Side-chain swaps in a minibinder against a bacterial SLH domain-containing protein

The binder covers a surface of this SLH domain-containing protein made mostly of loops, with a few helical residues, where charged side chains mingle with tyrosines and prolines. Nothing here was measured: structures and binding effects alike are model predictions.

Target sequence: MINTLYAAEIGHLAEHGVVSGYGDGTFGPSRMAARQHFAKMIILALGYQPAPTGACGFTDVVKYPVDPNDPYYPAGYVAACAAAGIAEGKTPAVFGPYDPITRAHLITMVARAAGLSDPPQGYRPPFGYFSPDHYPWATRAAYAGLLDRLVDMGPGFDFWAPATRAEVSLLLSQLLNR

Starting binder, 77 residues: MRKLKKLYGVYRVHKDEILKESEDLEDVKEFIKDNLEVLDFNVDDFKPSDENYKGNSQPFFTKDGVYYIESAYEVID

Folding the sequences together gives this model.
Amino acid sequence: MINTLYAAEIGHLAEHGVVSGYGDGTFGPSRMAARQHFAKMIILALGYQPAPTGACGFTDVVKYPVDPNDPYYPAGYVAACAAAGIAEGKTPAVFGPYDPITRAHLITMVARAAGLSDPPQGYRPPFGYFSPDHYPWATRAAYAGLLDRLVDMGPGFDFWAPATRAEVSLLLSQLLNR
Amino acid sequence: MRKLKKLYGVYRVHKDEILKESEDLEDVKEFIKDNLEVLDFNVDDFKPSDENYKGNSQPFFTKDGVYYIESAYEVID
């Protein structure tokens, strides 16, 4: 892995305890991130507390046993994201915890967590319209400079592809720096 | 269009740890049987999804805590 994208940002998150790499000494920068794991990462990056046991309303999240070594995962982190207005379920009862987070959802959740405002009237982002739910947040993120370092950002950016752990690390590192 | 390589893995979240990863699910199942003292789950019952980009995960208890057997994906370009 000669050219690990966003290596500095990965290190920044590791220093803050948001990621720690794998037990074999690798990071997995090209691996996708599951939605439930991203929920933990963004809550840790924000320094928020996970929600209490029982707060999560997503049935596909709460069905799992609690690990005493990580008693808030995944339900406490998912519920905290929802309570903060950072994430919405796919429906009121369904979160999709094992699905890869898409680049559109990653950008939207980071933009919401950062509390970004609408850009000035007339601002045009480097991409065309792609979603009523995500385009406004992606536009806010672009204006704020949060997307500037995504190496393939531009008119052909594939918002519906799974995000990589490296891309997650880039955006969460920039969130930490705010 | 971004492309994915499908993998299977054993994962422990609080350590951000992958213990085993393989394109062959049977390698992962054999690793679990050989290396972990599973308390509540038969790993041969794990059925990953056939659907592209669809996640599939099964937690299981060991004496050391909760692990997950999962479909995992790596982006290839």

Every swap is in the binder. Each mutant is made from, and compared with, the template, meaning the best design so far.

What does Arg2Phe/Asp64Glu/Tyr68Phe do? Loop residue Arg2 forms a salt bridge with target Glu167, hydrogen-bonds to the Pro162 backbone and rests against Ala161 and the like-charged Arg103. Binder Asp64 has no steady partner, and Tyr68 grazes target Tyr73.

Prediction: The effect is negative, and the complex cannot be modelled reliably. Phenylalanine cannot replace arginine's polar bonds, though any of the swaps could be responsible.

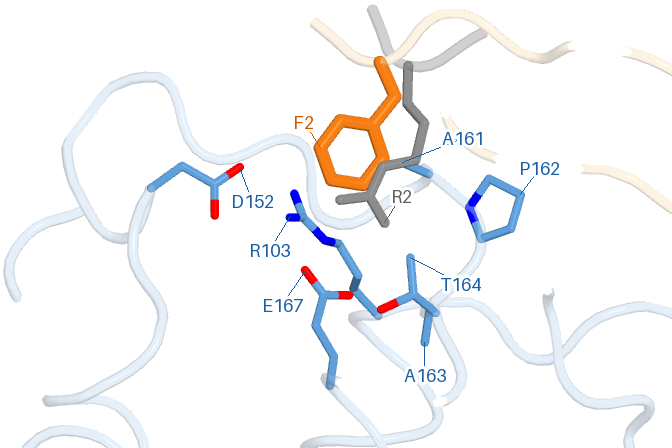
Arg2Phe near target Arg103, Pro162 and Glu167, with the old side chain gray, the new one orange and target residues blue. Each close-up shows one of several predicted models, with close polar atoms joined by dashes; the text counts only contacts that most of the models share.

How does Asp16Gln/Tyr73Phe fare? Asp16, in strand 2, pairs with target Arg165 and hydrogen-bonds to the Ser20 backbone. Binder Tyr73, in strand 4, lies against target Met32, their backbones hydrogen-bonded.

Prediction: A weaker binder is expected, with no dependable placement. Phenylalanine keeps the ring and backbone, so the lost charge at 16 is the likelier cause.

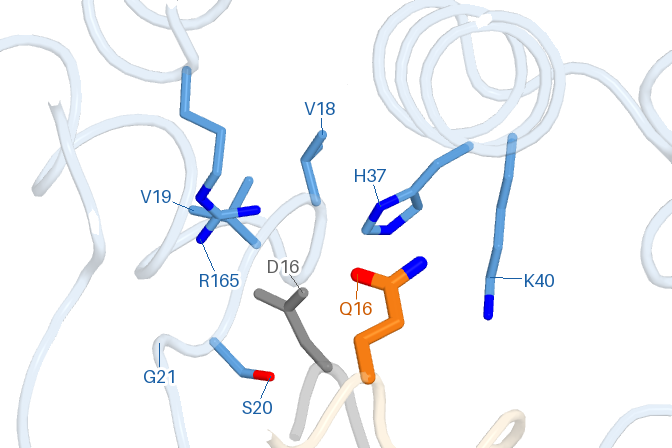
Asp16Gln, overlaid on the template's pose, near target Ser20 and Arg165.

What about His14Ser/Lys54Tyr? Both sit in loops, His14 against target Asn69 and Asp70, and Lys54 in a salt bridge with target Asp99.

Prediction: The effect is negative and the docking uncertain. Reduced packing at 14, the lost charge pair at 54, or both may explain it.

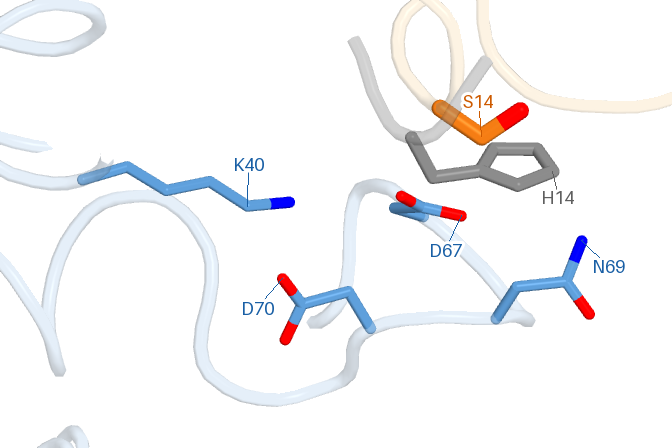
His14Ser near target Asp67, Asn69 and Asp70.

What happens with Tyr68Val alone? This strand 4 tyrosine only brushes target Tyr73.

Prediction: The mutant is expected to bind more weakly and has no settled position. So faint a contact hardly explains this; the ring may also support the binder's own fold.

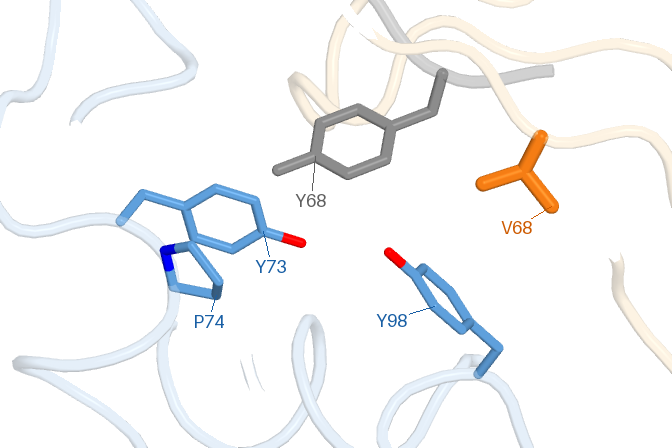
Tyr68Val near target Tyr73, Pro74 and Tyr98.

How does Val13Leu/His14Asp/Glu21Val compare? Loop residue Val13 touches target Tyr73, His14 meets target Asn69 and Asp70, and Glu21 in strand 2 forms a salt bridge with target Arg31.

Prediction: The effect is negative, with no trustworthy model of the complex. Valine cannot balance Arg31's charge, but its share cannot be separated from those of the loop swaps.

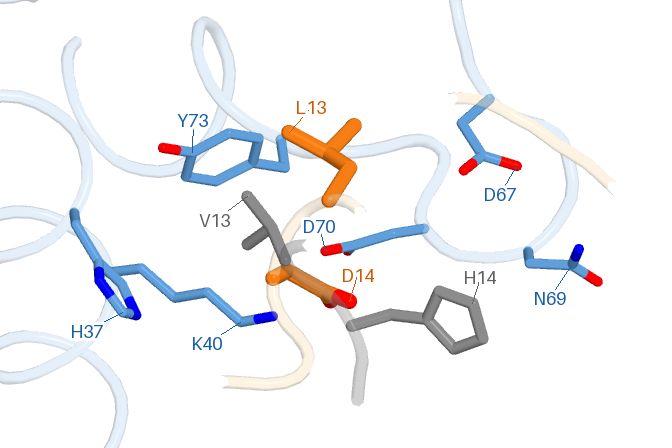
Val13Leu and His14Asp, overlaid on the template's pose, near target Asn69, Asp70 and Tyr73.

What does Glu17Tyr do? Glu17, in strand 2, rests against target Gly23.

Prediction: Weaker binding is expected, and the binder's placement is unresolved. A bulky ring may fit poorly so close to the target's loop backbone.

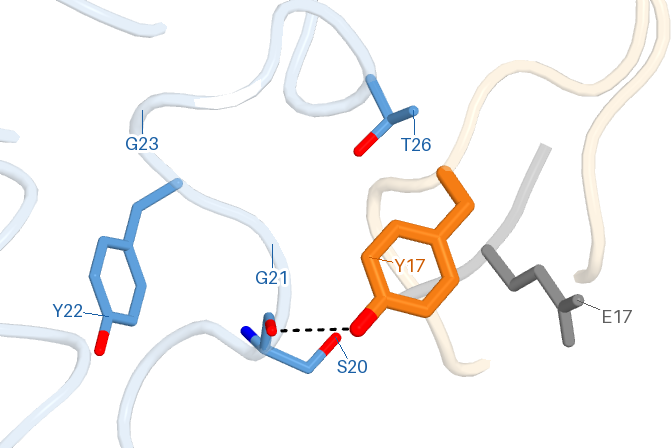
Glu17Tyr near target Tyr22, Gly23 and Thr26.

And His14Ile? The histidine lies against target Asn69 and Asp70.

Prediction: The effect is negative, again without a reliable pose. A branched hydrocarbon probably suits these polar neighbours poorly, since it offers no side-chain hydrogen bonds.

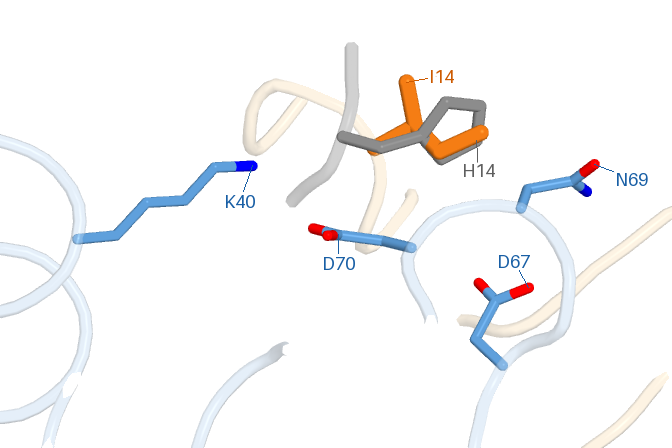
His14Ile, overlaid on the template's pose, near target Lys40, Asn69 and Asp70.

What follows from Glu21Leu? The glutamate is the charge partner of target Arg31.

Prediction: This is expected to be a weaker binder, and its docking is uncertain. Leucine is similar in size but uncharged, so this lone swap suggests the salt bridge matters.

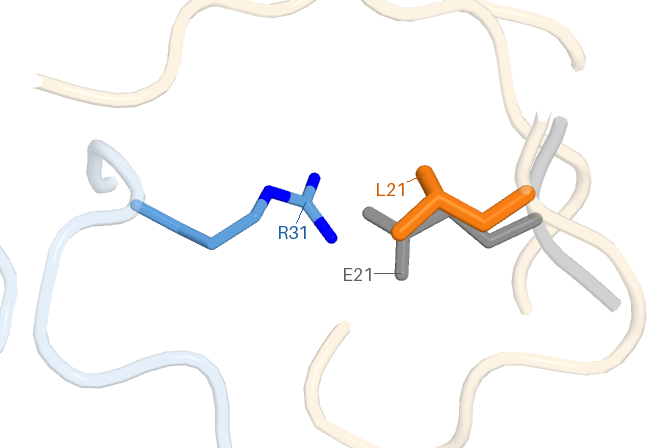
Glu21Leu beside target Arg31.

How does Leu7Met/Arg12Pro/Glu74Gln fare? In strand 1, Leu7 grazes target Arg31, and Arg12 grazes target Asp67 and Asn69. Glu74, in strand 4, touches target Ser30.

Prediction: The effect is negative, and no convincing complex emerges. Proline lacks a backbone NH and might disrupt strand 1, though it is not tested alone.

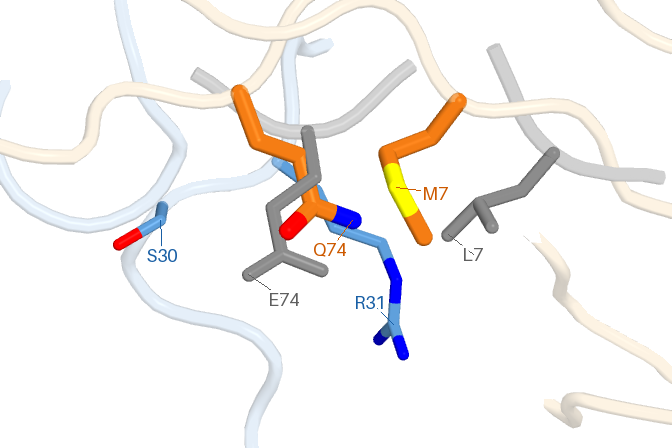
Leu7Met and Glu74Gln near target Ser30 and Arg31.

What about Arg2Asn/Glu21Tyr? Arg2 and Glu21 form salt bridges with target Glu167 and Arg31, respectively.

Prediction: The mutant should bind more weakly according to the model, which cannot place it securely. Both replacements are neutral, and losing either charge pair could be enough.

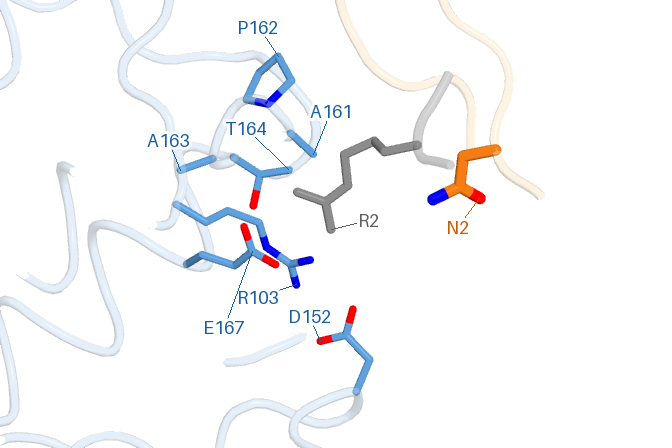
Arg2Asn, overlaid on the template's pose, near target Arg103, Pro162 and Glu167.

What does His14Asp/Phe61Lys do? His14 contacts target Asn69 and Asp70, while Phe61, in strand 3, lies on target Pro65.

Prediction: The effect is positive, and this mutant becomes the template. Asp14 touches and hydrogen-bonds to target His37, while Lys61 has no steady partner. The new bond may help, but neither swap is isolated. His14Asp also appeared in a mutant predicted to be weaker, so the accompanying swaps evidently matter.

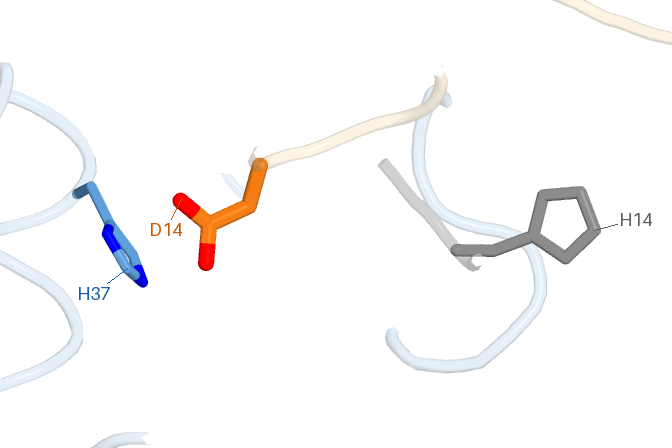
His14Asp near target His37, with the old binder overlaid on the new pose.

What happens with Val13Pro? In the new template, Val13 touches target Asp67 and Tyr73.

Prediction: A stronger binder is expected, and Pro13 joins Asp14 and Lys61 in the template. It stays against target Tyr73, and its backbone hydrogen-bonds to target Lys40. Binder Tyr11 now meets target His37 and Tyr73, and Ile18 pairs backbones with target Thr26, although binder Tyr53 leaves target Pro162. Proline may stiffen the loop in a shape that seats the adjoining strands better.

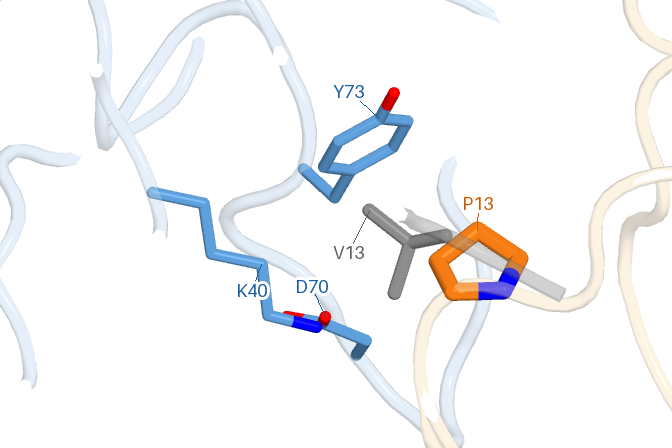
Val13Pro near target Lys40, Asp70 and Tyr73, with the old binder overlaid on the new pose.

How does Arg2Lys/Tyr68Val compare? Arg2 still bonds to target Glu167 and the Pro162 backbone, and Tyr68 now rests fully against target Tyr73.

Prediction: The effect is strongly negative, and the binding position becomes uncertain. Lysine keeps the charge but lacks arginine's broad hydrogen-bonding tip. However, Tyr68Val was unfavorable alone and could account for the loss.

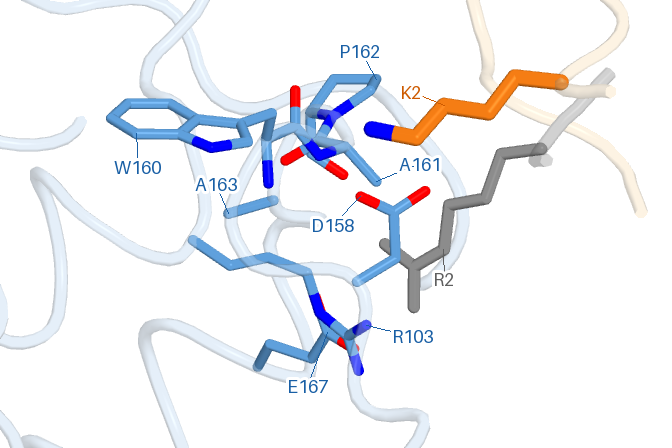
Arg2Lys, overlaid on the template's pose, near target Arg103, Pro162 and Glu167.

What about Pro13Leu/Glu17Ser/Ile18Tyr? Pro13 engages target Lys40 and Tyr73. Glu17 touches target Thr26 near the like-charged Asp24. Ile18, in strand 2, pairs backbones with Thr26 and leans on target Arg31 and Arg165.

Prediction: A weaker binder is expected. Leu13 keeps target Tyr73 but loses the Lys40 bond, and Ser17 only skims target Gly21 and Thr26. Tyr18 holds Thr26 and Arg31 but not Arg165. Nearby, binder Tyr11 loses target Tyr73, and Asp16 loses its backbone's bond to target Ser20. Fresh contacts with target Gly21, Phe27 and Arg31 apparently fail to compensate for this rearrangement.

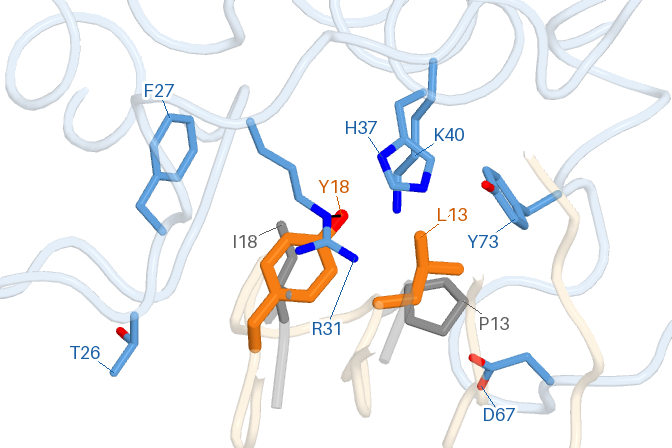
Pro13Leu and Ile18Tyr near target Thr26, Arg31, Lys40 and Tyr73.

What does Tyr53Phe/Tyr73Lys do? Loop residue Tyr53 brushes target Met32 and Pro100. Binder Tyr73 covers Met32 and pairs with its backbone.

Prediction: Much weaker binding is expected, with no credible docking. Putting a charge in place of a ring against nonpolar Met32 seems the likelier cause, though the swaps are not separated.

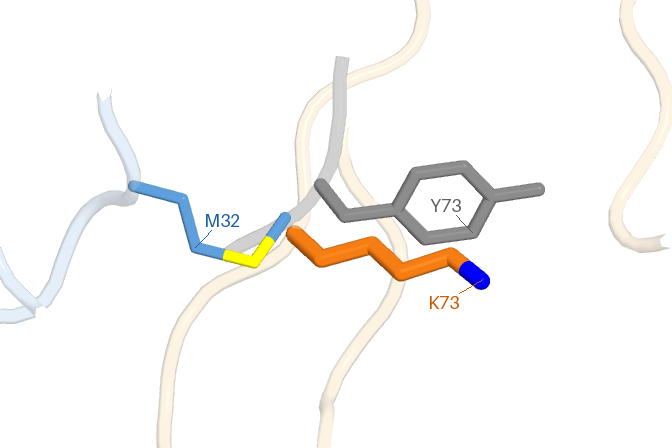
Tyr73Lys beside target Met32.

How does Leu4Trp/Tyr53Pro/Gly55Met fare? Leu4, in strand 1, touches target Met32 and Pro162. Tyr53 grazes target Met32 and Pro100, and Gly55, in the same loop, grazes target Tyr98.

Prediction: The effect is positive, and all three swaps are kept. Trp4 retains leucine's partners, and Pro53 settles against Met32. Met55 reaches target Met32, Ala34, Tyr98 and Pro100, and pairs backbones with Tyr98. Fuller coverage of this nonpolar patch plausibly explains the gain, but no single swap can take the credit.

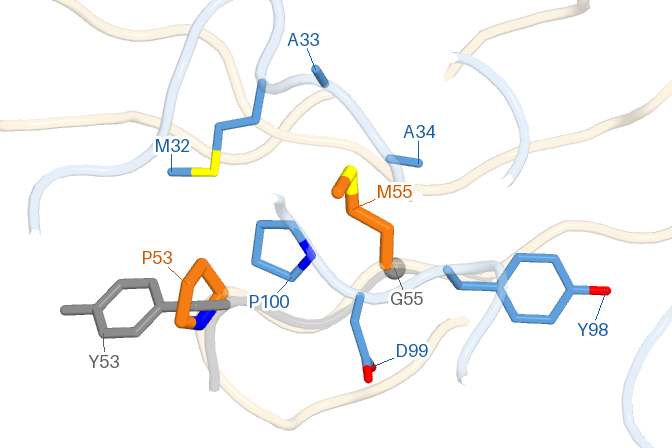
Tyr53Pro and Gly55Met near target Met32, Ala34, Tyr98 and Pro100.

The best design overall is Leu4Trp/Val13Pro/His14Asp/Tyr53Pro/Gly55Met/Phe61Lys. Its interface is modelled with confidence, and it is expected to be a far stronger binder than the starting design.

Final sequence: MRKWKKLYGVYRPDKDEILKESEDLEDVKEFIKDNLEVLDFNVDDFKPSDENPKMNSQPFKTKDGVYYIESAYEVID

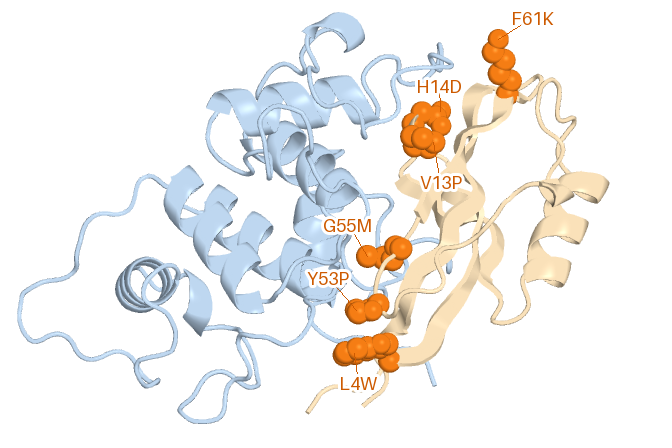
The final complex, with the target pale blue, the binder pale orange and side chains that differ from the start as orange spheres.

What does this target want from a binder? The predictions favor nonpolar coverage around target Met32, here from binder Trp4, Pro53, Met55 and Tyr73. They also favor keeping the charge pairs: binder Arg2 with target Glu167, Asp16 with Arg165, and Glu21 with Arg31. Of these, only Glu21 is tested alone. Backbone hydrogen bonds join binder positions 18, 55, 73 and 75 to target Thr26, Tyr98, Met32 and Ser30, respectively.

Around target Tyr73, the predictions favor proline at binder position 13 and tyrosine at 68, with Tyr11 alongside. Aspartate is accommodated at 14, although in the final model it touches target Asn69 and sits near the like-charged Asp67, so its earlier His37 bond is not a fixed requirement.

The predictions argue against isoleucine at 14, tyrosine at 17, leucine at 21 and valine at 68, each unfavorable alone. More tentatively, they favor avoiding neutral replacements for the paired charges and keeping lysine away from target Met32.